Designing a nanobody against MraZ

Our target is the transcriptional regulator MraZ, from the Bacteroidota/Chlorobiota group.

Target sequence: MTFFQGSEEYVLDNKGRVTIPPYMRRALSPEARETFTITRGVRKCIIAYPIDQWEKIQHKLMELNPFNPENDKIITFLTMFCKEVTLDAQNRILIPKDLLTYAKIDTKALIVGKIDHIEIWNPEEFARIYSFDEEEYAQIFEKVLGTNHYNNQESKYEANEPKQV

Starting nanobody, numbered sequentially along the chain: EVQLLESGGGLVQPGGSLRLSCAASGRKLNFEFVAWFRQAPGKERELVSEIDNDDDKDYADSVKGRFTISRDNSKNTLYLQMNSLKPEDTAVYYCNAMWDTPIRDRNYWGQGTLVTVSS

Here is the predicted structure of the unmutated complex.
């Protein structure tokens, strides 16, 4: 099962190609064919879904009521800036200049695993947005995960699920 | 339909020279990157040299100063001039081209041409 985690900083080459970390590449399913759909993130970043994971997002988008204005904005935002990019033989993807500009990425990129997708960030923007003091982080952690407020033990399927394709 | 056809491989003595050619056939395409890769027996395929559509060139350290990449866009042909050949250069050499469009990229590979450097 696809699960991206960790982070790594890379320097882009002068053409806008960035390396994808080996451990994130190993998390790709064969169905991804080493290909990502990349687009603008909600924040100033680039989101990269393997094409098999992007297909799941597409199905969810197809189920939205298109007459709801918020749904229309989400559909439009996610789809209008999409591009499919494939890992080259040196394990890099070519990022279009307009996505780099949107994300404020110049020479350095932070590659962040986000479970079913990867995010590509300006490192300083990432630090600014995800900068917590220790007490603030502890409060968020406790609110979301603390005291087992979410005490739904996984279904028997989820407890020790083997990887799936 | 795009095909890449390599030619110019063969047997050469150490210190010799060869010129590889890669002709694109089918349709004319604007390739973003064109490259030579090589694969020696039992080894991983490795980049030898690449050239982009602005004629910016890059070389593997092992071939710098000995190999020269060039292309002729009017003929849709990529070249690799290989000088001062060493036995370590023995490999199948592959042409690779990347076509980039606003909505996707695509990669094409040739079938390869064998270069043997041997006394």
């Amino acid at each position: 099962m696809t699960f991206f985690q960790g982070s790594e900083e890379y320097v882009l080459d002068n053409k806008g190609r960035v390396t994808i970390p080996p451990y994130m590449r190993r998390a790709l399913s064969p169905e991804a064919r080493e290909t990502f759909t990349i687009t603008r993130g909600v924040r100033k970043c680039i989101i990269a879904y393997p094409i098999d994971q992007w297909e799941k997002i597409q199905h969810k988008l197809m189920e939205l009521n298109p007459f709801n204005p918020e749904n229309d904005k989400i559909i439009t935002f996610l789809t209008m800036f999409c591009k499919e990019v494939t890992l080259d033989a040196q394990n890099r993807i070519l990022i279009p200049k307009d996505l780099l500009t949107y994300a404020k990425i110049d020479t350095k990129a932070l590659i962040v695993g986000k479970i079913d997708h990867i995010e590509i960030w300006n490192p300083e923007e990432f630090a600014r947005i995800y900068s917590f003091d220790e007490e603030e982080y502890a409060q968020i952690f406790e609110k979301v995960l603390g005291t087992n407020h979410y005490n739904n033990q996984e279904s028997k399927y989820e407890a020790n699920e083997p990887k799936q394709v | 339909e795009v095909q890449l056809l390599e030619s110019g491989g063969g047997l050469v003595q150490p210190g010799g020279s060869l010129r590889l050619s890669c002709a694109a056939s089918g349709r004319k395409l604007n390739f973003e990157f064109v490259a030579w890769f090589r694969q020696a027996p039992g080894k991983e395929r490795e980049l030898v040299s690449e050239i982009d559509n602005d004629d910016d060139k890059d070389y593997a350290d092992s071939v710098k100063g000995r190999f020269t990449i060039s292309r002729d866009n009017s003929k849709n042909t990529l070249y690799l001039q290989m000088n001062s050949l060493k036995p370590e250069d023995t490999a199948v050499y592959y042409c690779n081209a990347m076509w980039d469009t606003p909505i996707r990229d695509r990669n094409y590979w040739g079938q390869g041409t064998l270069v043997t450097v041997s006394s």

Every structure and outcome here is computed rather than measured, with each substitution's effect inferred from a predicted interface.

Once Asp100→Asn and Asp105→Gly are introduced into the binder's CDR3, the predicted interaction weakens sharply. In the parent sequence, our best design so far, Asp100 forms a salt bridge with target Lys83. Asp105 pairs backbone to backbone with target Glu84, packs against Val85 and hydrogen-bonds to the Thr86 backbone. The variant cannot be placed reliably, perhaps because asparagine lacks the charge and glycine loosens the paired segment.

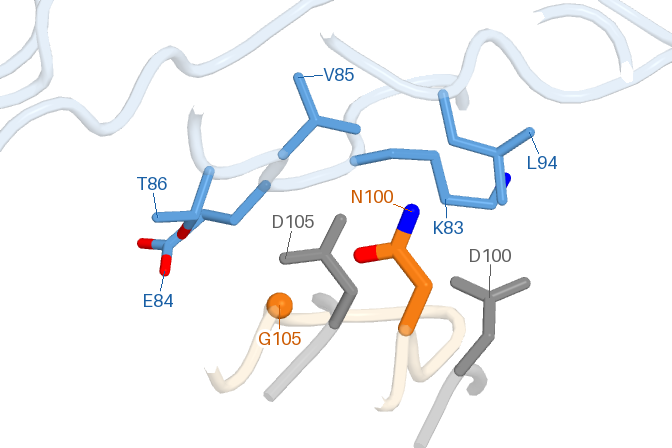
Asp100→Asn and Asp105→Gly near target Lys83 to Thr86, with old side chains gray, new ones orange and target residues blue. Throughout, dashed lines are the polar contacts of just the one model drawn; the text goes by what most predictions agree on, which may be fewer bonds.

Introducing Pro102→Tyr and Ile103→Leu is expected to lower binding greatly. Binder Pro102 only grazes target Cys82 and Lys83, while Ile103 makes a backbone hydrogen bond with Glu84. Leucine could make that bond too, so a change in loop shape may be why no dependable pose emerges.

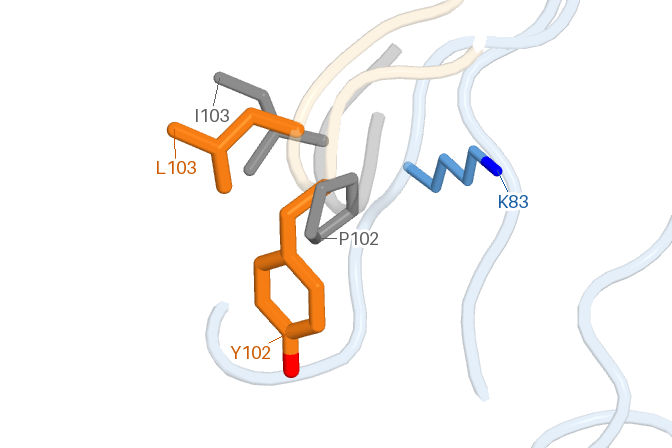
Pro102→Tyr and Ile103→Leu near target Lys83, overlaid on the parent's pose.

For predicted binding, Asp100→Gly with Ile103→Thr makes the binder far inferior to the parent sequence. Glycine has nothing to offer target Lys83, and threonine puts a polar group on the residue that pairs with Glu84. Either could contribute, but the binder's position is too uncertain to tell.

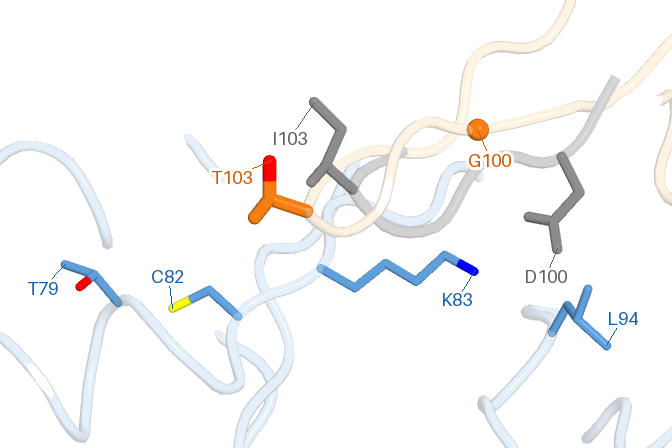
Asp100→Gly and Ile103→Thr near target Thr79, Cys82, Lys83 and Leu94.

The bottom line on Thr101→Val and Arg104→Lys is much poorer predicted binding. Binder Thr101 hydrogen-bonds to target Lys83 through a backbone group, and Arg104 just brushes Lys83 and Glu84. Both substitutions look conservative, yet no clear complex results. Valine keeps threonine's shape without its hydroxyl, which may help organize the loop.

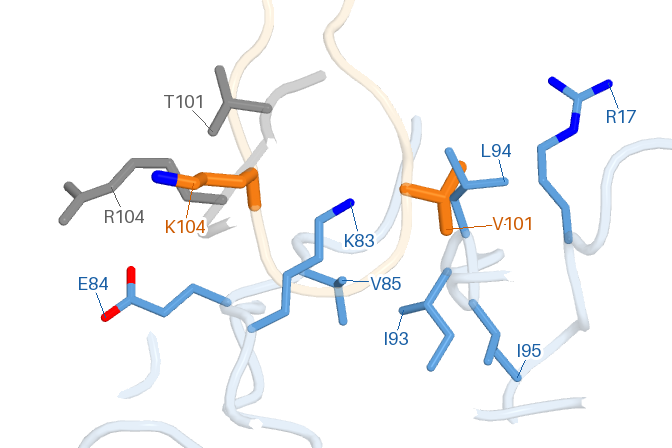
Thr101→Val and Arg104→Lys around target Lys83, Glu84 and Leu94, overlaid on the parent's pose.

With Phe33→Tyr, Thr101→Gln and Asp105→Pro in place, the modelled interaction weakens drastically. Phe33, in CDR1, lies against target Lys15 and Arg17, while the other two residues hold the target's edge from Lys83 to Thr86. We get no trustworthy new contacts. Proline is a natural suspect, since it lacks the amide hydrogen often needed for backbone pairing.

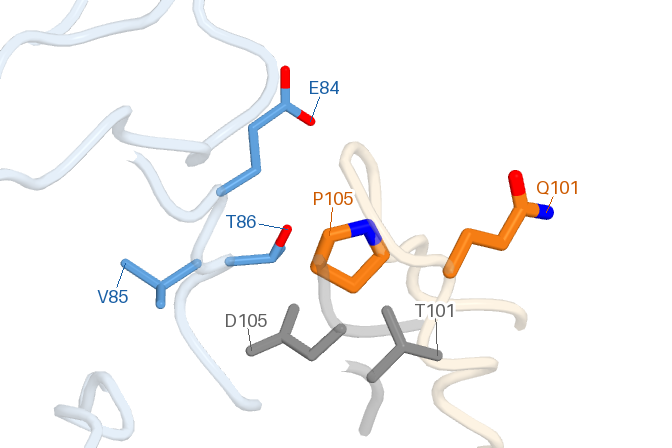
Thr101→Gln and Asp105→Pro beside target Glu84, Val85 and Thr86.

Introducing Phe33→Lys, Asp100→Glu and Arg104→Ala lowers predicted binding steeply, and the docking becomes uncertain. Lysine puts a positive charge where the binder's ring rested on target Lys15 and Arg17, inviting repulsion. Glutamate keeps the charge that suits Lys83 but reaches farther, and alanine removes a marginal contact.

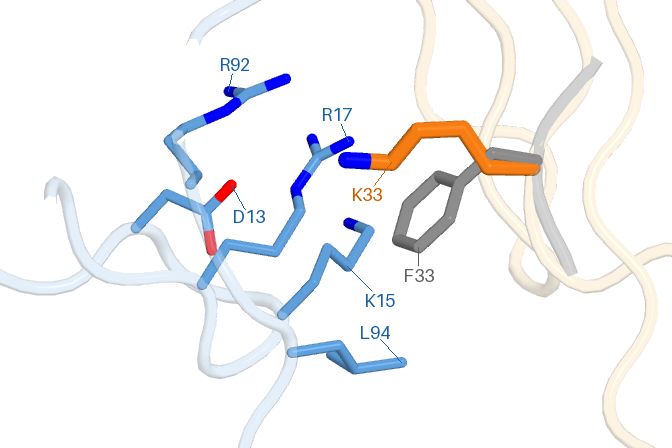
Phe33→Lys near target Lys15, Arg17, Arg92 and Leu94, overlaid on the parent's pose.

In predicted binding, Asp52→Asn with Asp100→Asn leaves the binder far behind the parent sequence. Asp52, in CDR2, packs and forms a salt bridge with target Lys15, while Asp100 pairs with Lys83. The asparagines preserve size and remove charge, so the lack of a settled pose suggests that at least one of these charges matters.

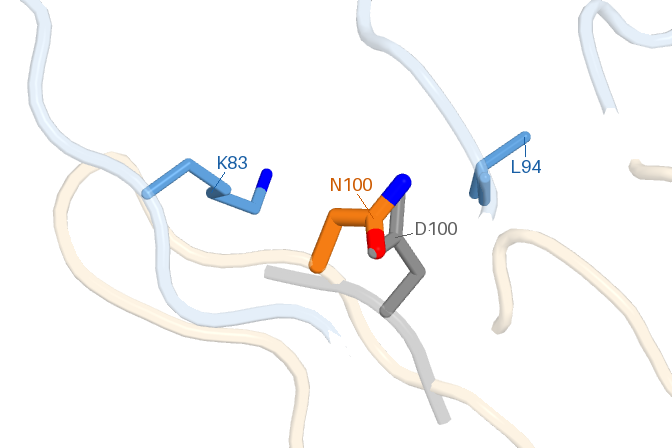
Asp100→Asn near target Lys83 and Leu94.

The verdict on Asp55→Gly, Pro102→Ser and Asp105→Thr is improved predicted binding. Binder position 55 has no lasting contact before or after, and Ser102 still only skims target Lys83. Thr105 keeps the contacts with Glu84, Val85 and Thr86. Elsewhere, binder Glu50 gains a salt bridge with target Arg92, Asp100 settles against Leu94, and Asn107 hydrogen-bonds to the Leu87 backbone. Threonine favors an extended backbone and removes a negative charge near Glu84, which may help, though we cannot apportion credit. All three substitutions enter the parent sequence.

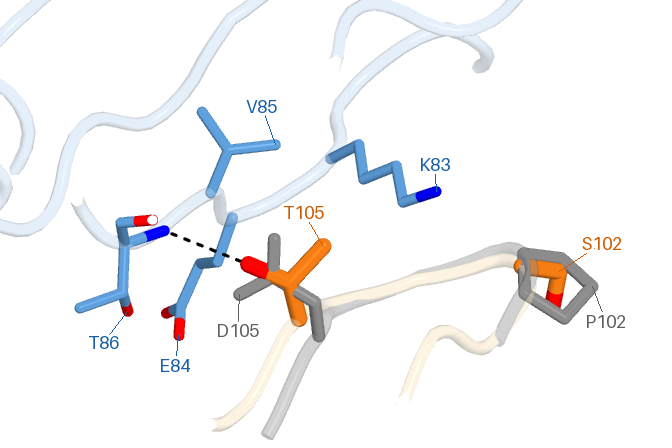
Pro102→Ser and Asp105→Thr along target Lys83, Glu84, Val85 and Thr86.

Once Phe33→Tyr, Asp100→Trp and Ile103→Tyr are introduced, the computed interaction weakens severely. Binder Phe33 and Asp100 both touch target Leu94 in the parent sequence, and Ile103 pairs with Glu84. Enlarging all three may crowd the interface, and tryptophan forfeits the salt bridge to Lys83. No convincing arrangement is found.

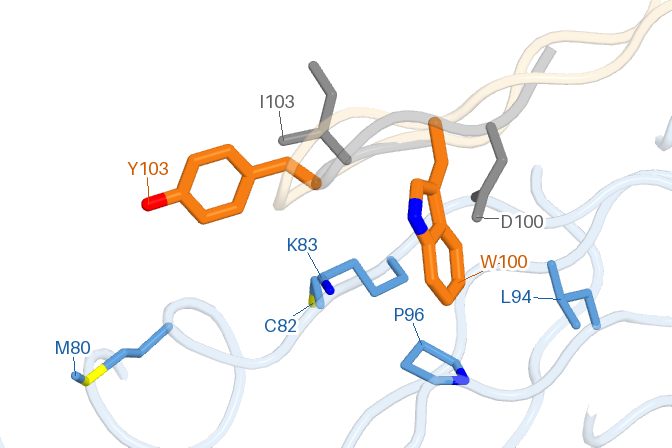
Asp100→Trp and Ile103→Tyr near target Met80, Lys83, Leu94 and Pro96.

Introducing Glu50→Pro, Asp54→Glu and Asn107→Thr is predicted to cut binding heavily, leaving the pose in doubt. Binder Glu50 bridges target Arg17 and Arg92, Asp54 pairs with Lys15, and Asn107 reaches the Leu87 backbone. Proline erases the charge serving both arginines and may distort the nanobody's own strand, making it a plausible cause.

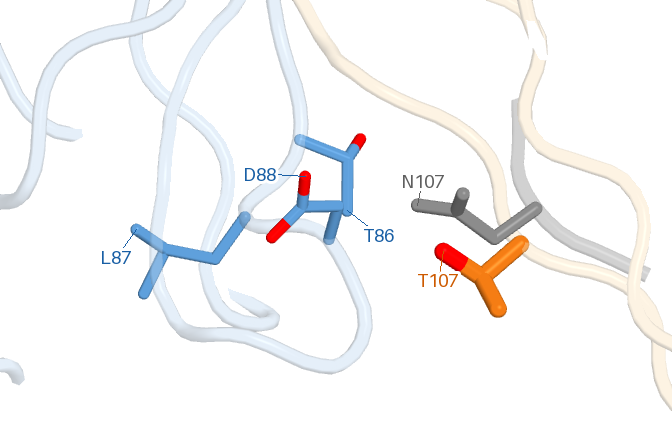
Asn107→Thr near target Thr86, Leu87 and Asp88, overlaid on the parent's pose.

As for predicted binding, Asp56→Gly, Met98→Leu and Ile103→Val put the binder roughly on par with the parent sequence. Gly56 gives up a salt bridge with target Lys15, Leu98 only grazes the Leu94 that methionine packed against, and Val103 keeps the backbone bond with Glu84. Binder Asp52 and Asp54 may be enough for Lys15, or gains and losses may cancel. We keep the parent sequence.

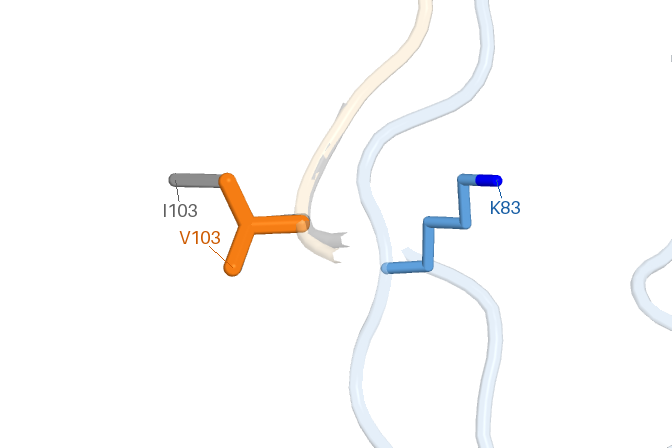
Ile103→Val near target Lys83.

The bottom line on Ile103→Val with Asn107→Ile is stronger predicted binding. Val103 again preserves the pairing with target Glu84. At binder position 107, a hydrogen bond to the Leu87 backbone gives way to packing against Thr86 and Asp88. Covering the carbon atoms of these polar residues may be worth more than that bond, although valine could also contribute. Both substitutions are carried forward.

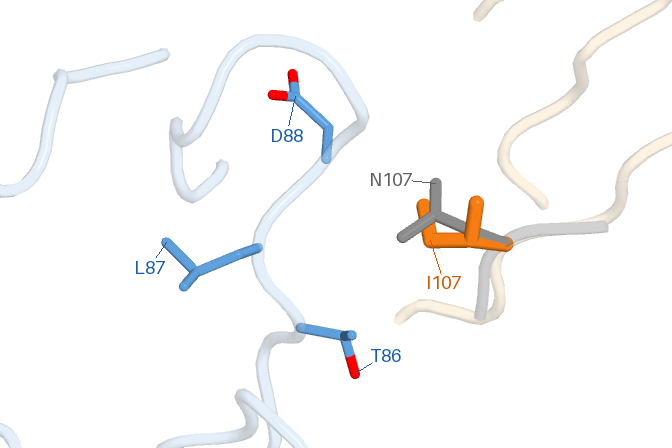
Asn107→Ile beside target Thr86, Leu87 and Asp88.

With Ser102→Gly and Arg104→Lys introduced, the predicted interaction persists largely unaltered. Gly102 brushes target Lys83 as serine did, and Lys104 packs against Glu84 as arginine did. Binder Asp100 loses its contact with Leu94, and Thr101 its hydrogen bond to Lys83, at little apparent cost. Lysine is tolerated here, which points toward Thr101→Val in the earlier pairing, though the parent differed. Neither substitution is kept.

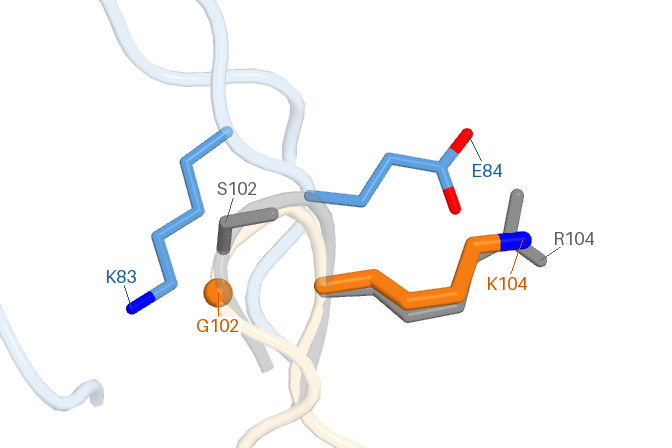
Ser102→Gly and Arg104→Lys beside target Lys83 and Glu84.

Introducing Phe33→Tyr, Thr101→Ser and Thr105→Arg is expected to lower binding substantially. Binder Phe33 covers target Lys15, Arg17 and Leu94, while the threonines hydrogen-bond along Lys83, Glu84 and Thr86. The variant has no reliable placement. A long, positive arginine may fit poorly near target Arg92, but Tyr33 has also accompanied a large loss each time we have seen it.

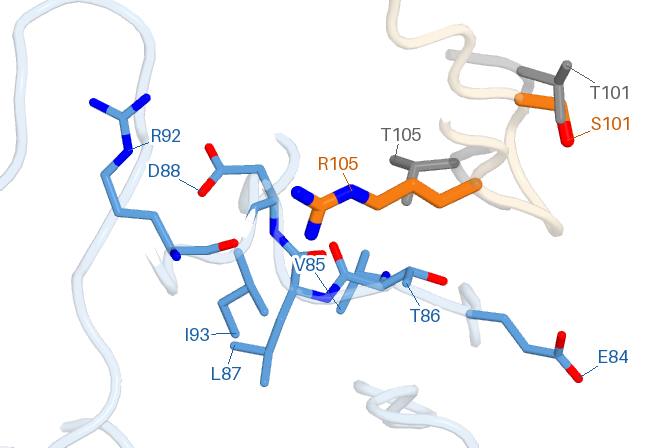
Thr101→Ser and Thr105→Arg around target Glu84, Thr86 and Arg92, overlaid on the parent's pose.

In terms of predicted binding, Val34→Met with Arg106→Val makes the binder superior to the parent sequence. Neither position, one in CDR1 and one in CDR3, touches the target consistently before or after, so the contacts do not explain the gain. An indirect effect on loop shape is possible. Both substitutions join the parent sequence.

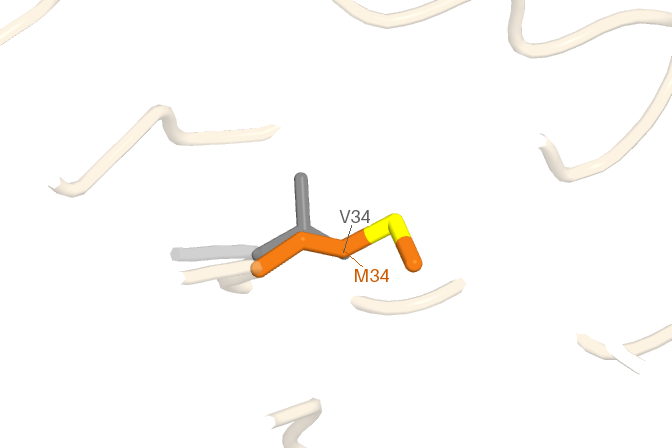
Val34→Met, with no target residue close enough to be drawn.

The verdict on Asp100→Arg, Ser102→Asn and Ile107→Phe is far poorer predicted binding, with no well-defined complex. Arginine reverses the charge facing target Lys83, probably turning attraction into repulsion. Phenylalanine may be too bulky where isoleucine lay against Thr86 and Asp88, while asparagine replaces a serine that scarcely reached Lys83.

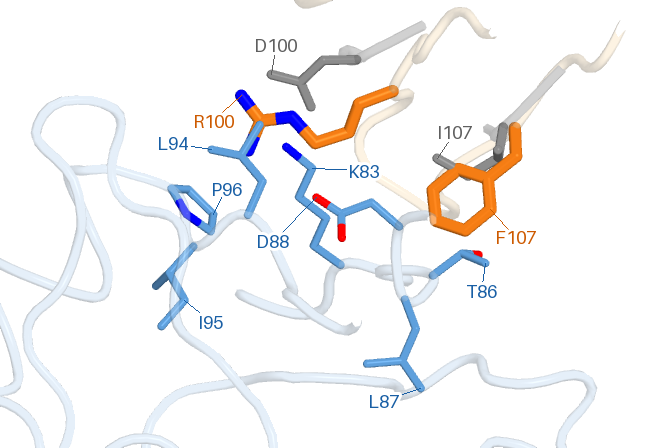
Asp100→Arg and Ile107→Phe near target Lys83, Thr86, Asp88 and Leu94, overlaid on the parent's pose.

Once Phe33→Gln and Thr105→Tyr are introduced, the modelled interaction weakens dramatically. Glutamine removes the ring resting on target Lys15, Arg17 and Leu94. Tyrosine brings a large ring where the compact Thr105 bonded with Glu84 and Thr86 and touched Leu94. Lost packing or crowding could each explain why the binder cannot be positioned with confidence.

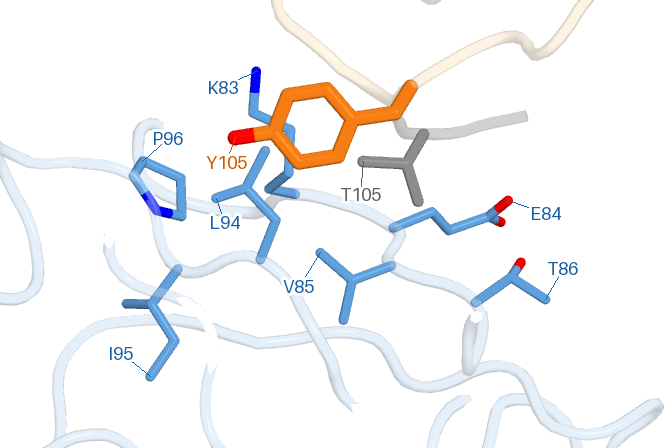
Thr105→Tyr near target Glu84, Val85, Thr86 and Leu94.

Introducing Lys28→Pro and Leu29→Val leaves predicted binding essentially intact. Neither CDR1 position makes a persistent target contact in either version, which probably explains the tolerance. The parent sequence stands.

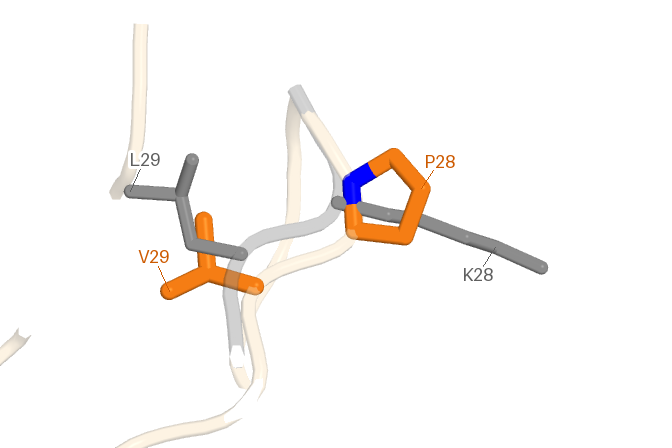
Lys28→Pro and Leu29→Val, with no target residue within drawing range.

The best design overall therefore carries Val34→Met, Asp55→Gly, Pro102→Ser, Ile103→Val, Asp105→Thr, Arg106→Val and Asn107→Ile. Its interface is modelled with confidence, and it is predicted to bind far better than the starting nanobody.

Final sequence: EVQLLESGGGLVQPGGSLRLSCAASGRKLNFEFMAWFRQAPGKERELVSEIDNDGDKDYADSVKGRFTISRDNSKNTLYLQMNSLKPEDTAVYYCNAMWDTSVRTVIYWGQGTLVTVSS

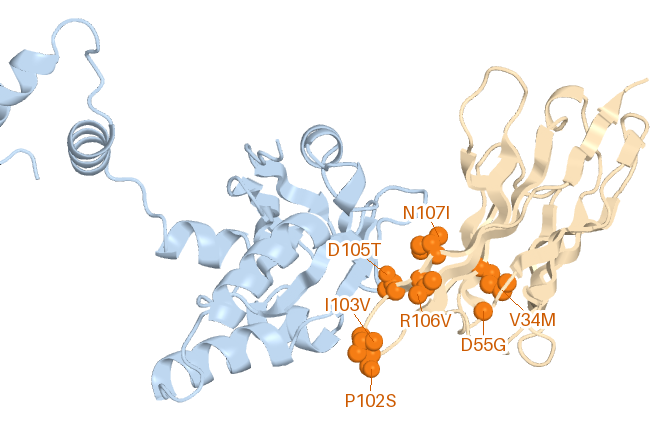
The final complex, with the target pale blue, the binder pale orange and side chains that differ from the start as orange spheres.

So what does MraZ want from a binder? The predictions favor a CDR3 that pairs with the target strand from Lys83 to Thr86, using compact, beta-branched residues: threonine at binder position 101, valine at 103 and threonine at 105. Isoleucine at 107 extends the packing over target Thr86 and Asp88. They also favor acids facing the target's basic residues: binder Asp100 for Lys83, Glu50 for Arg17 and Arg92, and Asp52 and Asp54 for Lys15.

The favored design also keeps binder Phe33 over target Lys15, Arg17 and Leu94, with Met98 touching Leu94 as well. From the framework, Phe37 and Trp109 meet target Ala89 and Leu47 meets Gln90, though these framework positions go untested. Binder positions 28, 29 and 56 appear forgiving, as do small residues at 102.

The predictions argue against replacing binder Phe33, Asp100 or Thr101, against proline at 50, against glycine, proline or large side chains at 105, and against aromatic rings at 102, 103 or 107. Because these substitutions all come in combinations, each warning is an inference about where the predicted binding is lost.